Side-chain swaps in a minibinder for a bacterial FMN-binding domain-containing protein

The target is a bacterial FMN-binding domain-containing protein.

Target sequence: MAALATVSSAAMNDDPRESPDGPEAVRVYFTADQALARIFDHADAVEESDWIPTDRQRTEIQRRLGFLVSEAAFPVWRATRGDRDLGWAVILEEKGRFKPITCMIHVKPDRTVGQVLVMVYRESRGDGVKRQRFLKQFRSKDLDDSLRLNRDIIGLTGATLSSRAVTFAVRKALLIVDVREKGGQ

Starting binder sequence: GEEDEDLLSLLNRGGHKIPEETQEKALELSYQYQDMRAEVKSAKKKNKKLDKLLEKATKYFEELLEKMVNGEDIDEILEKWEKAIEEFQKNA

Structure prediction before any mutation:
Amino acid sequence: MAALATVSSAAMNDDPRESPDGPEAVRVYFTADQALARIFDHADAVEESDWIPTDRQRTEIQRRLGFLVSEAAFPVWRATRGDRDLGWAVILEEKGRFKPITCMIHVKPDRTVGQVLVMVYRESRGDGVKRQRFLKQFRSKDLDDSLRLNRDIIGLTGATLSSRAVTFAVRKALLIVDVREKGGQ
Amino acid sequence: GEEDEDLLSLLNRGGHKIPEETQEKALELSYQYQDMRAEVKSAKKKNKKLDKLLEKATKYFEELLEKMVNGEDIDEILEKWEKAIEEFQKNA
Repeated sequence: MAALATVSSAAMNDDPRESPDGPEAVRVYFTADQALARIFDHADAVEESDWIPTDRQRTEIQRRLGFLVSEAAFPVWRATRGDRDLGWAVILEEKGRFKPITCMIHVKPDRTVGQVLVMVYRESRGDGVKRQRFLKQFRSKDLDDSLRLNRDIIGLTGATLSSRAVTFAVRKALLIVDVREKGGQ
Repeated sequence: GEEDEDLLSLLNRGGHKIPEETQEKALELSYQYQDMRAEVKSAKKKNKKLDKLLEKATKYFEELLEKMVNGEDIDEILEKWEKAIEEFQKNA
């Protein structure tokens, strides 16, 4: 017997396995590397950082969100292909109904949303938010958009809290990039 | 998870532990406050009463943020913020 089954489920197209005996299954749709490869297709340089906002930057994000921001650091990637800037990717986790949903959000150099990917889902219900039918609604949105359910984002029936969590993550990612880049860090 | 521990570590700034119930209340009020801001922003018709209630809730939110940075007790400001949000909801 070996605990060496770590590579058995790395395919990007695989649905996460759900234990028939568990009430909640963790489903990994993308590792960070898989999500980055999808978002930054053909990038020849990808720089990773854990961005730690100053107290002032955190306060600005919180003030503009109208929400508390508790993360100590934010994983941020910047990518290029040749001379072309591909923008940023941010990993965020936001609570759905009971458990966090882990997302990667692409912010393009023009500060609009590119792709949004659900990387990890931790509940048995509401995972329809992983599908491009829902996620494509965020493309080209920016901080001037409402980014709210029942305004410019249509939530999924039976997955309202998960839809709200992903929508909120997108707005938060846009703010993180804006505040980070204004600080010159 | 490990991320739950990171959240609790951040909320316990200043050497104080914020009770779990207080953390949960603060997060819930944040959702309600965000809905409140969105409602005023999207309103087709200006409502001075609701604008003033939002301004009051915003002032308390900013005080909450300041106290959290300084590691101060937040129970009293959370109560004020909650009451301002409830007052908005009753008049919306």

All structures and binding outcomes described here come from computation, and none has been measured.

The first mutant carries L8F, which is predicted to make it a better binder than the starting sequence. In the binder's N-terminal loop, Leu8 has no lasting contact with the target, whereas Phe8 rests against the target's Leu68. The whole binder also moves: its Ser30 and Phe61 reach Leu68, while its Tyr31 and Ala38 leave the target's Arg164 and Arg148. The gain may therefore owe as much to the new seating as to the ring itself. This mutant becomes the parent sequence, the running best on which the next swap is made.

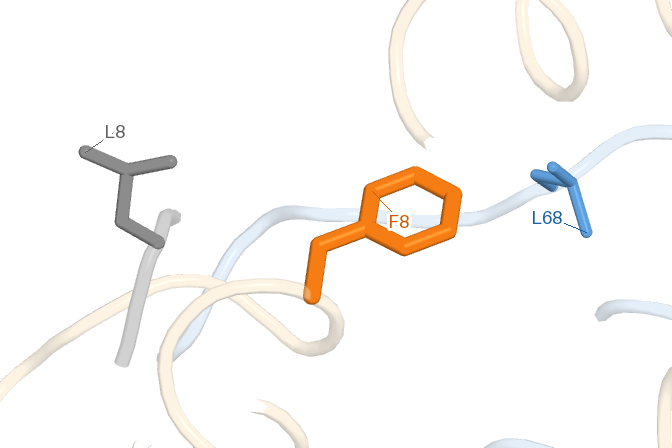
The L8F swap beside target Leu68, with the old binder laid onto the new pose; in the close-ups the old side chain is gray, the new one orange and target residues blue. The close-ups each come from a single predicted structure, whose polar contacts are dashed; only those that persist from model to model count as bonds in the text.

Adding L27F to the binder should make binding tighter. Leu27, in the binder's first helix, lies against the target's Leu68. Phe27 keeps that contact and extends to Ser70 in the same target loop, and the binder's Met68 also settles onto Leu68. The broader side chain probably shields more of this nonpolar patch from water. L27F joins the parent sequence.

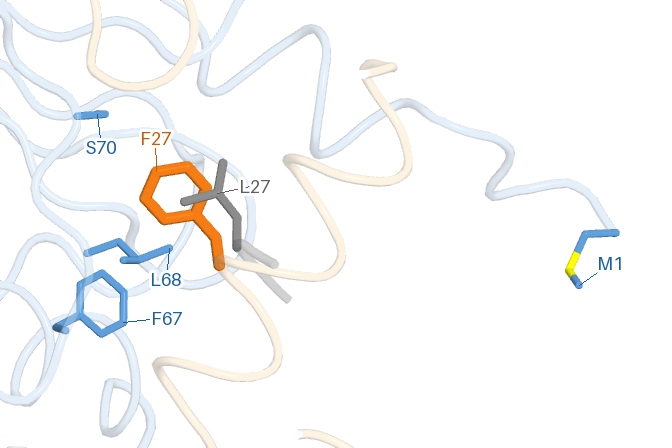
The L27F swap with target Phe67, Leu68 and Ser70.

Against the target, the F61I mutant is expected to perform far worse than the parent sequence. Phe61, in the binder's second helix, covers the target's Gln62, Gly66 and Phe67, where a helix runs into a loop. With isoleucine, no reliable complex emerges. Glycine leaves the main chain exposed, a surface that a flat ring can plausibly cover better than a short, branched side chain. Phe61 stays.

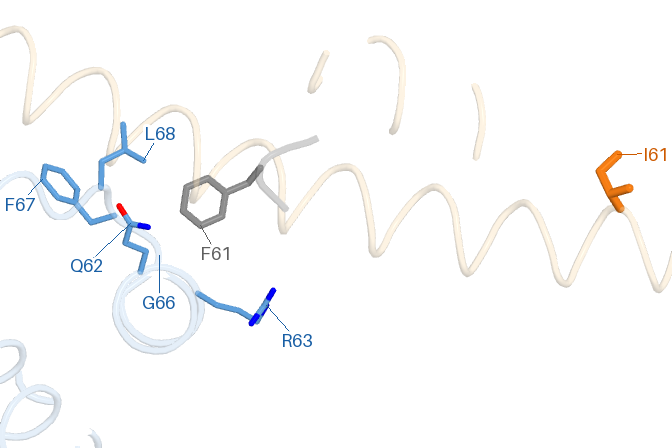
The F61I swap laid onto the earlier pose, with target Gln62, Gly66 and Phe67.

With L11F and Y31W together, engagement with the target likely intensifies by a large margin. In the binder's loop, Leu11 has no steady partner, but Phe11 meets the target's Ser70. In the first helix, Tyr31 lies on the target's Phe67 alone, while the larger Trp31 also reaches Arg164 and Phe168 on a target helix. An indole ring suits both aromatic neighbors and the flat end of an arginine. The binder's loop also rearranges, with Leu10 replacing Leu7 as the backbone hydrogen-bond partner of target Ser70 and leaning on target Arg58. This mutant cannot apportion the credit between the swaps, and both enter the parent sequence.

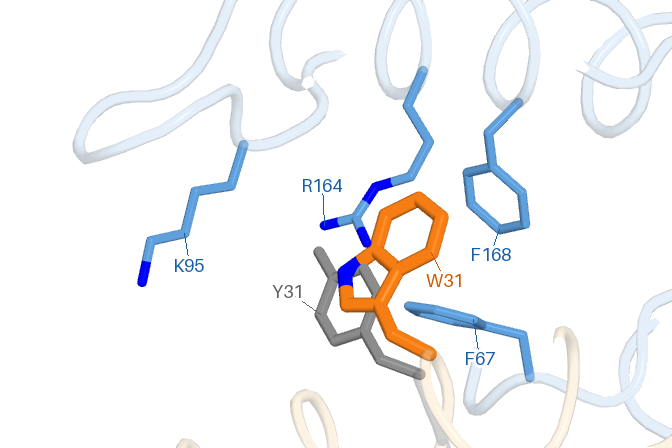
The Y31W swap with target Phe67, Arg164 and Phe168.

Computationally, the binder carrying E62L binds much less favorably than the parent sequence. Glu62, in the second helix, lies along the target's Arg63 and forms a salt bridge with it. The leucine mutant has no dependable pose. Leucine could still touch the arginine's hydrocarbon stem but cannot balance its charge, which suggests that the ion pair matters. The swap is dropped.

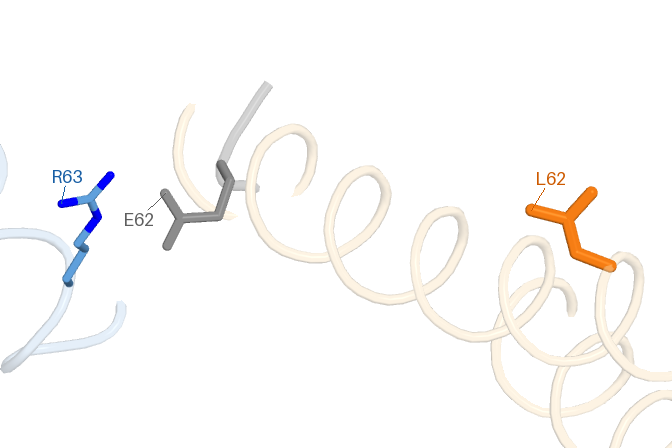
The E62L swap laid onto the earlier pose, with target Arg63.

Relative to the parent sequence, F61M is predicted to give a much poorer binder. Met61 touches the target's Gln62 and hydrogen-bonds to it through the backbone, but gives up the contacts Phe61 makes with Gly66 and Phe67. The binder shifts, separating its Phe27 from target Leu68 and its Arg13 from a salt bridge with target Asp55. Since isoleucine and methionine are both nonpolar, the site seems to need the shape of the ring as well as its hydrophobicity. Phe61 is retained.

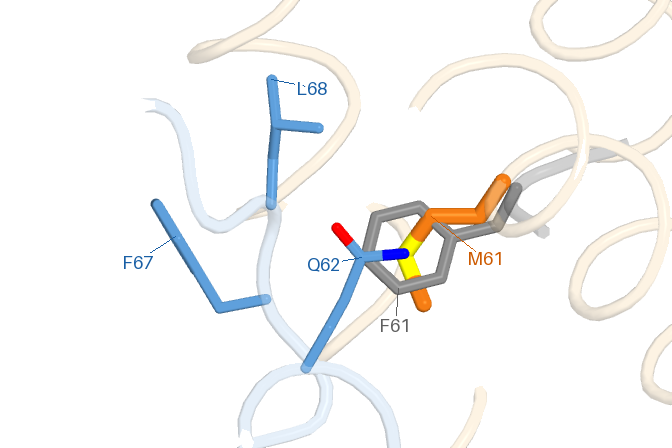
The F61M swap with target Gln62, Phe67 and Leu68, the old binder laid onto the new pose.

Introducing A26D should weaken binding severely. Ala26, in the binder's first helix, only grazes the target's Leu68, yet with aspartate there the binder cannot be placed with confidence. The loss of so light a contact hardly explains this. More likely, a carboxylate is costly to strip of water beside a nonpolar patch. The parent sequence keeps alanine.

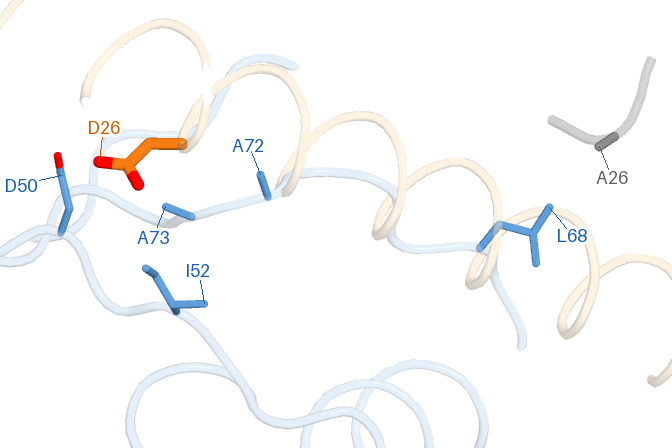
The A26D swap laid onto the earlier pose, with target Asp50, Ile52, Leu68 and Ala72.

The W31Q mutant performs worse than the parent sequence in the prediction. Where the binder's Trp31 spreads across the target's Phe67, Arg164 and Phe168, Gln31 merely brushes the first two. The binder's Leu10 also loses its contact with target Arg58 and its hydrogen bond to Ser70. This single swap supports the value of a large ring at position 31, though it does not show how much tryptophan gains over tyrosine. Trp31 remains.

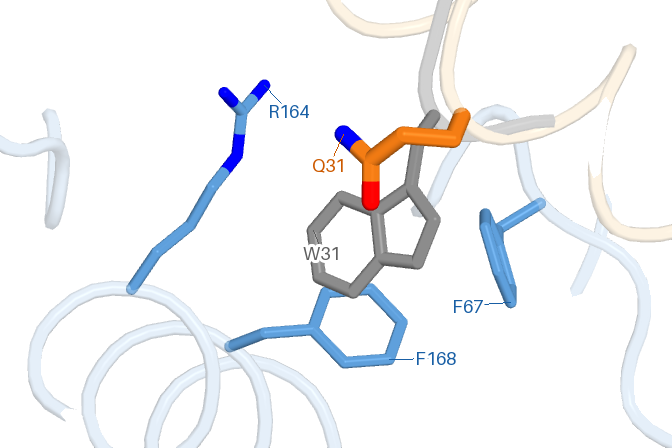
The W31Q swap with target Phe67, Arg164 and Phe168.

With L64E, the binder's hold on the target likely fades sharply. Leu64, in the second helix, is among the binder side chains gathered around the target's Leu68, and the glutamate mutant yields no trustworthy complex. A polar side chain presumably fits badly in this hydrophobic cluster, and it may also disturb the packing between the binder's own helices. The swap is not kept.

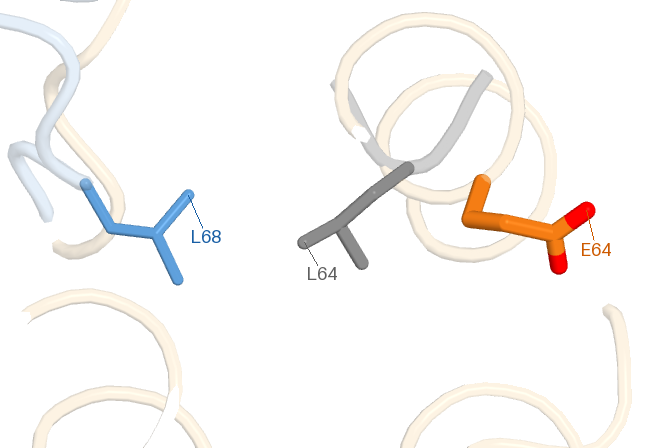
The L64E swap laid onto the earlier pose, with target Leu68.

The binder carrying both Y33E and L64H compares very unfavorably with the parent sequence in the computation. Its Tyr33 ordinarily lies over the target's Gly66, and its Leu64 against Leu68. After the swaps, no convincing pose is found. Each puts a more polar group where there was close packing, so either could be responsible. The earlier L64E result casts suspicion on position 64, but Tyr33 is not tested alone. Neither swap is carried forward.

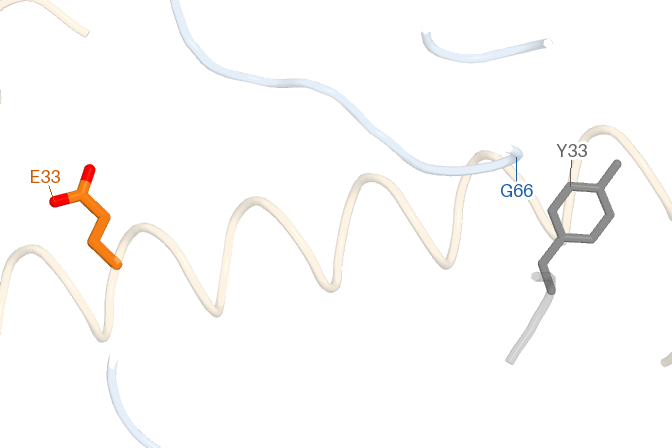
The Y33E swap laid onto the earlier pose, with target Gly66.

Set against the parent sequence, S30F is predicted to leave a far poorer binder. Ser30, in the first helix, tucks against the target's Phe67 and hydrogen-bonds to the backbone of Leu68. With Phe30, the model settles on no credible arrangement. Phenylalanine cannot make that hydrogen bond and is probably too bulky for so close an approach, even beside nonpolar residues. Serine stays.

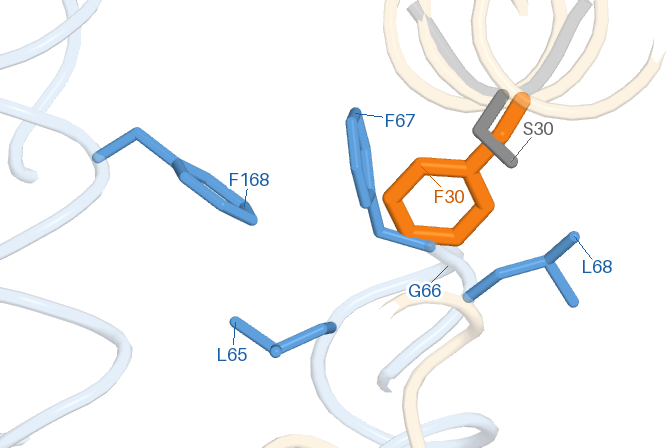
The S30F swap laid onto the earlier pose, with target Gly66, Phe67 and Leu68.

Adding L10I should make little difference to binding. Like Leu10, Ile10 in the binder's loop rests on the target's Arg58 and Ser70, although the backbone hydrogen bond to Ser70 disappears. The site appears to accept either branched side chain, and that bond seems dispensable while the packing remains. With no clear gain, the parent sequence keeps Leu10.

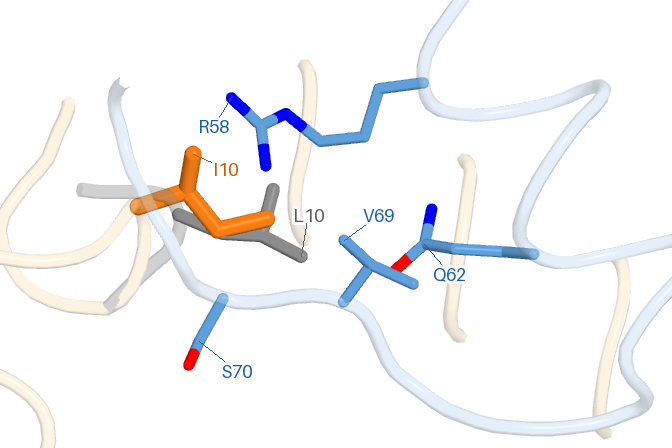
The L10I swap with target Arg58, Gln62, Val69 and Ser70.

A mutant combining F27V and R37E is expected to perform far worse than the parent sequence. The binder's Phe27 now spans target Phe67 and Leu68, whereas the smaller Val27 reaches only Phe67. Arg37, also in the first helix, touches target Gly66 and hydrogen-bonds to the backbone of Arg63 and Arg64. Glu37 abandons these for a salt bridge with target Arg148, while the binder's Asp35 loses its own bridge to that residue. The new ion pair thus seems only to replace an old one. Either swap could account for the decline, and both are discarded.

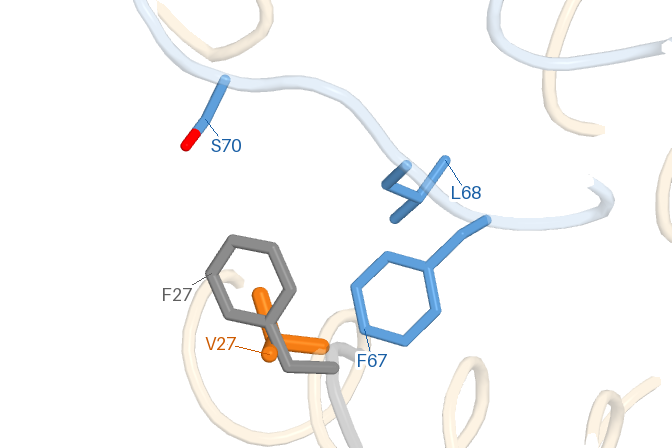
The F27V swap with target Phe67, Leu68 and Ser70.

With R37K alone, engagement with the target likely weakens. Lys37 preserves the positive charge but only skims the target's Arg63, Arg64 and Gly66, without the hydrogen bonds of Arg37. The binder's Leu10 also slips from target Arg58. Arg63 and Arg64 lie near the end of a target helix, where backbone carbonyls are typically free to accept hydrogen bonds. Arginine's longer reach and forked array of donors probably serve them in a way that charge alone cannot. Arg37 is retained.

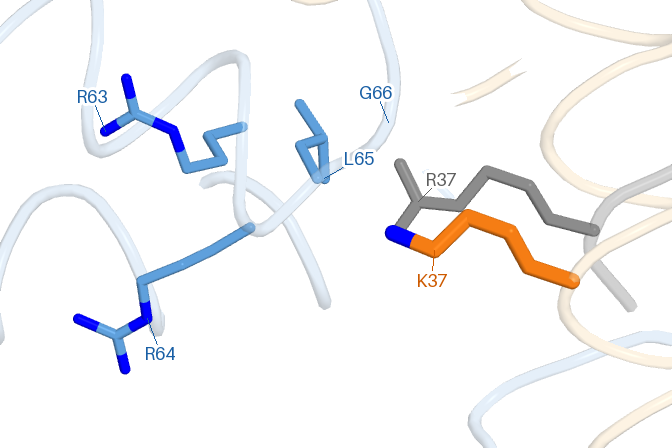
The R37K swap with target Arg63, Arg64, Leu65 and Gly66.

In the model, the binder carrying S30A and R37I binds far less favorably than the parent sequence. Ala30 still touches the target's Phe67 but lacks the hydroxyl that bonds to the Leu68 backbone. Ile37 loses the hydrogen bonds to target Arg63 and Arg64 and makes only glancing contact with Gly66 and Arg148. The pose moves, pulling the binder's Phe11 off target Ser70 and its Asp35 off Arg148. Both swaps remove bonds to the target's main chain, but their shares of the loss cannot be separated. Neither is adopted.

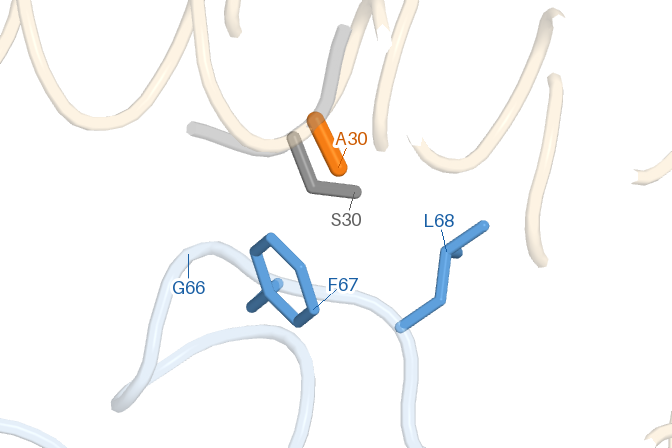
The S30A swap with target Gly66, Phe67 and Leu68.

Compared with the parent sequence, D6E is predicted to leave the binder essentially unchanged. Neither Asp6 nor Glu6, in the N-terminal loop, keeps a contact with the target. Lengthening an acidic side chain that has no partner would be expected to matter little, and Asp6 stays.

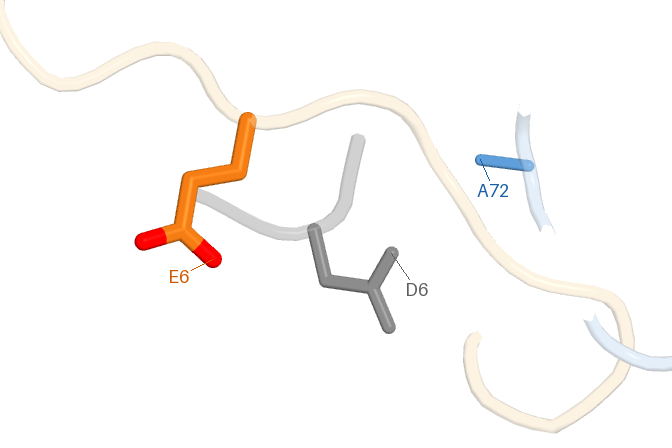
The D6E swap with target Ala72.

Introducing E62P should make binding much weaker. The swap removes the binder glutamate that pairs with the target's Arg63, and no well-defined complex results. Proline may also distort the binder's second helix. Leucine, however, favors helices and fares similarly, so the missing salt bridge is the simpler explanation for both mutants. Glu62 is kept.

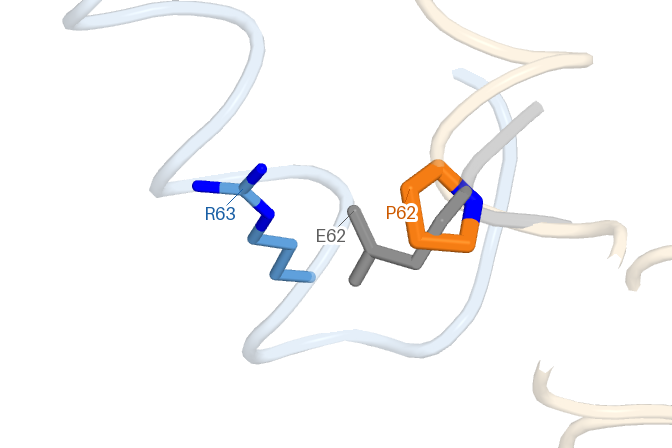
The E62P swap laid onto the earlier pose, with target Arg63.

The best design overall is the fourth mutant, which carries L8F, L27F, L11F and Y31W. It is predicted to bind far better than the starting sequence, and its interface is modelled with confidence.

Final binder sequence: GEEDEDLFSLFNRGGHKIPEETQEKAFELSWQYQDMRAEVKSAKKKNKKLDKLLEKATKYFEELLEKMVNGEDIDEILEKWEKAIEEFQKNA

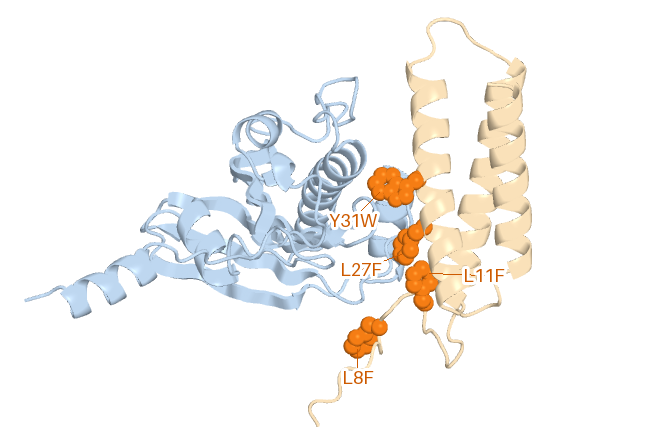
The whole final complex, with the target pale blue, the binder pale orange and the side chains that differ from the start as orange spheres.

For this target, the predictions favor a binder that surrounds the loop at Gly66, Phe67 and Leu68 with well-fitted nonpolar side chains. On the binder, that means phenylalanine at 27 and 61, leucine at 64, and a large ring such as tryptophan at 31 to reach the target's Arg164 and Phe168. Binder Tyr33 and Phe11 add packing, although neither is tested alone, and position 10 takes leucine or isoleucine. Phe8 helps when introduced but has no steady contact in the final complex.

The predictions also favor specific polar partners on the binder: a small serine at 30 for the backbone of target Leu68, arginine at 37 for the backbone of target Arg63 and Arg64, and glutamate at 62 for the charge of Arg63. They disfavor acidic residues at binder positions 26 and 64, bulk at 30, loss of the ring at 31 or 61, and loss of the acid at 62. Even the conservative change to lysine at 37 is expected to cost binding.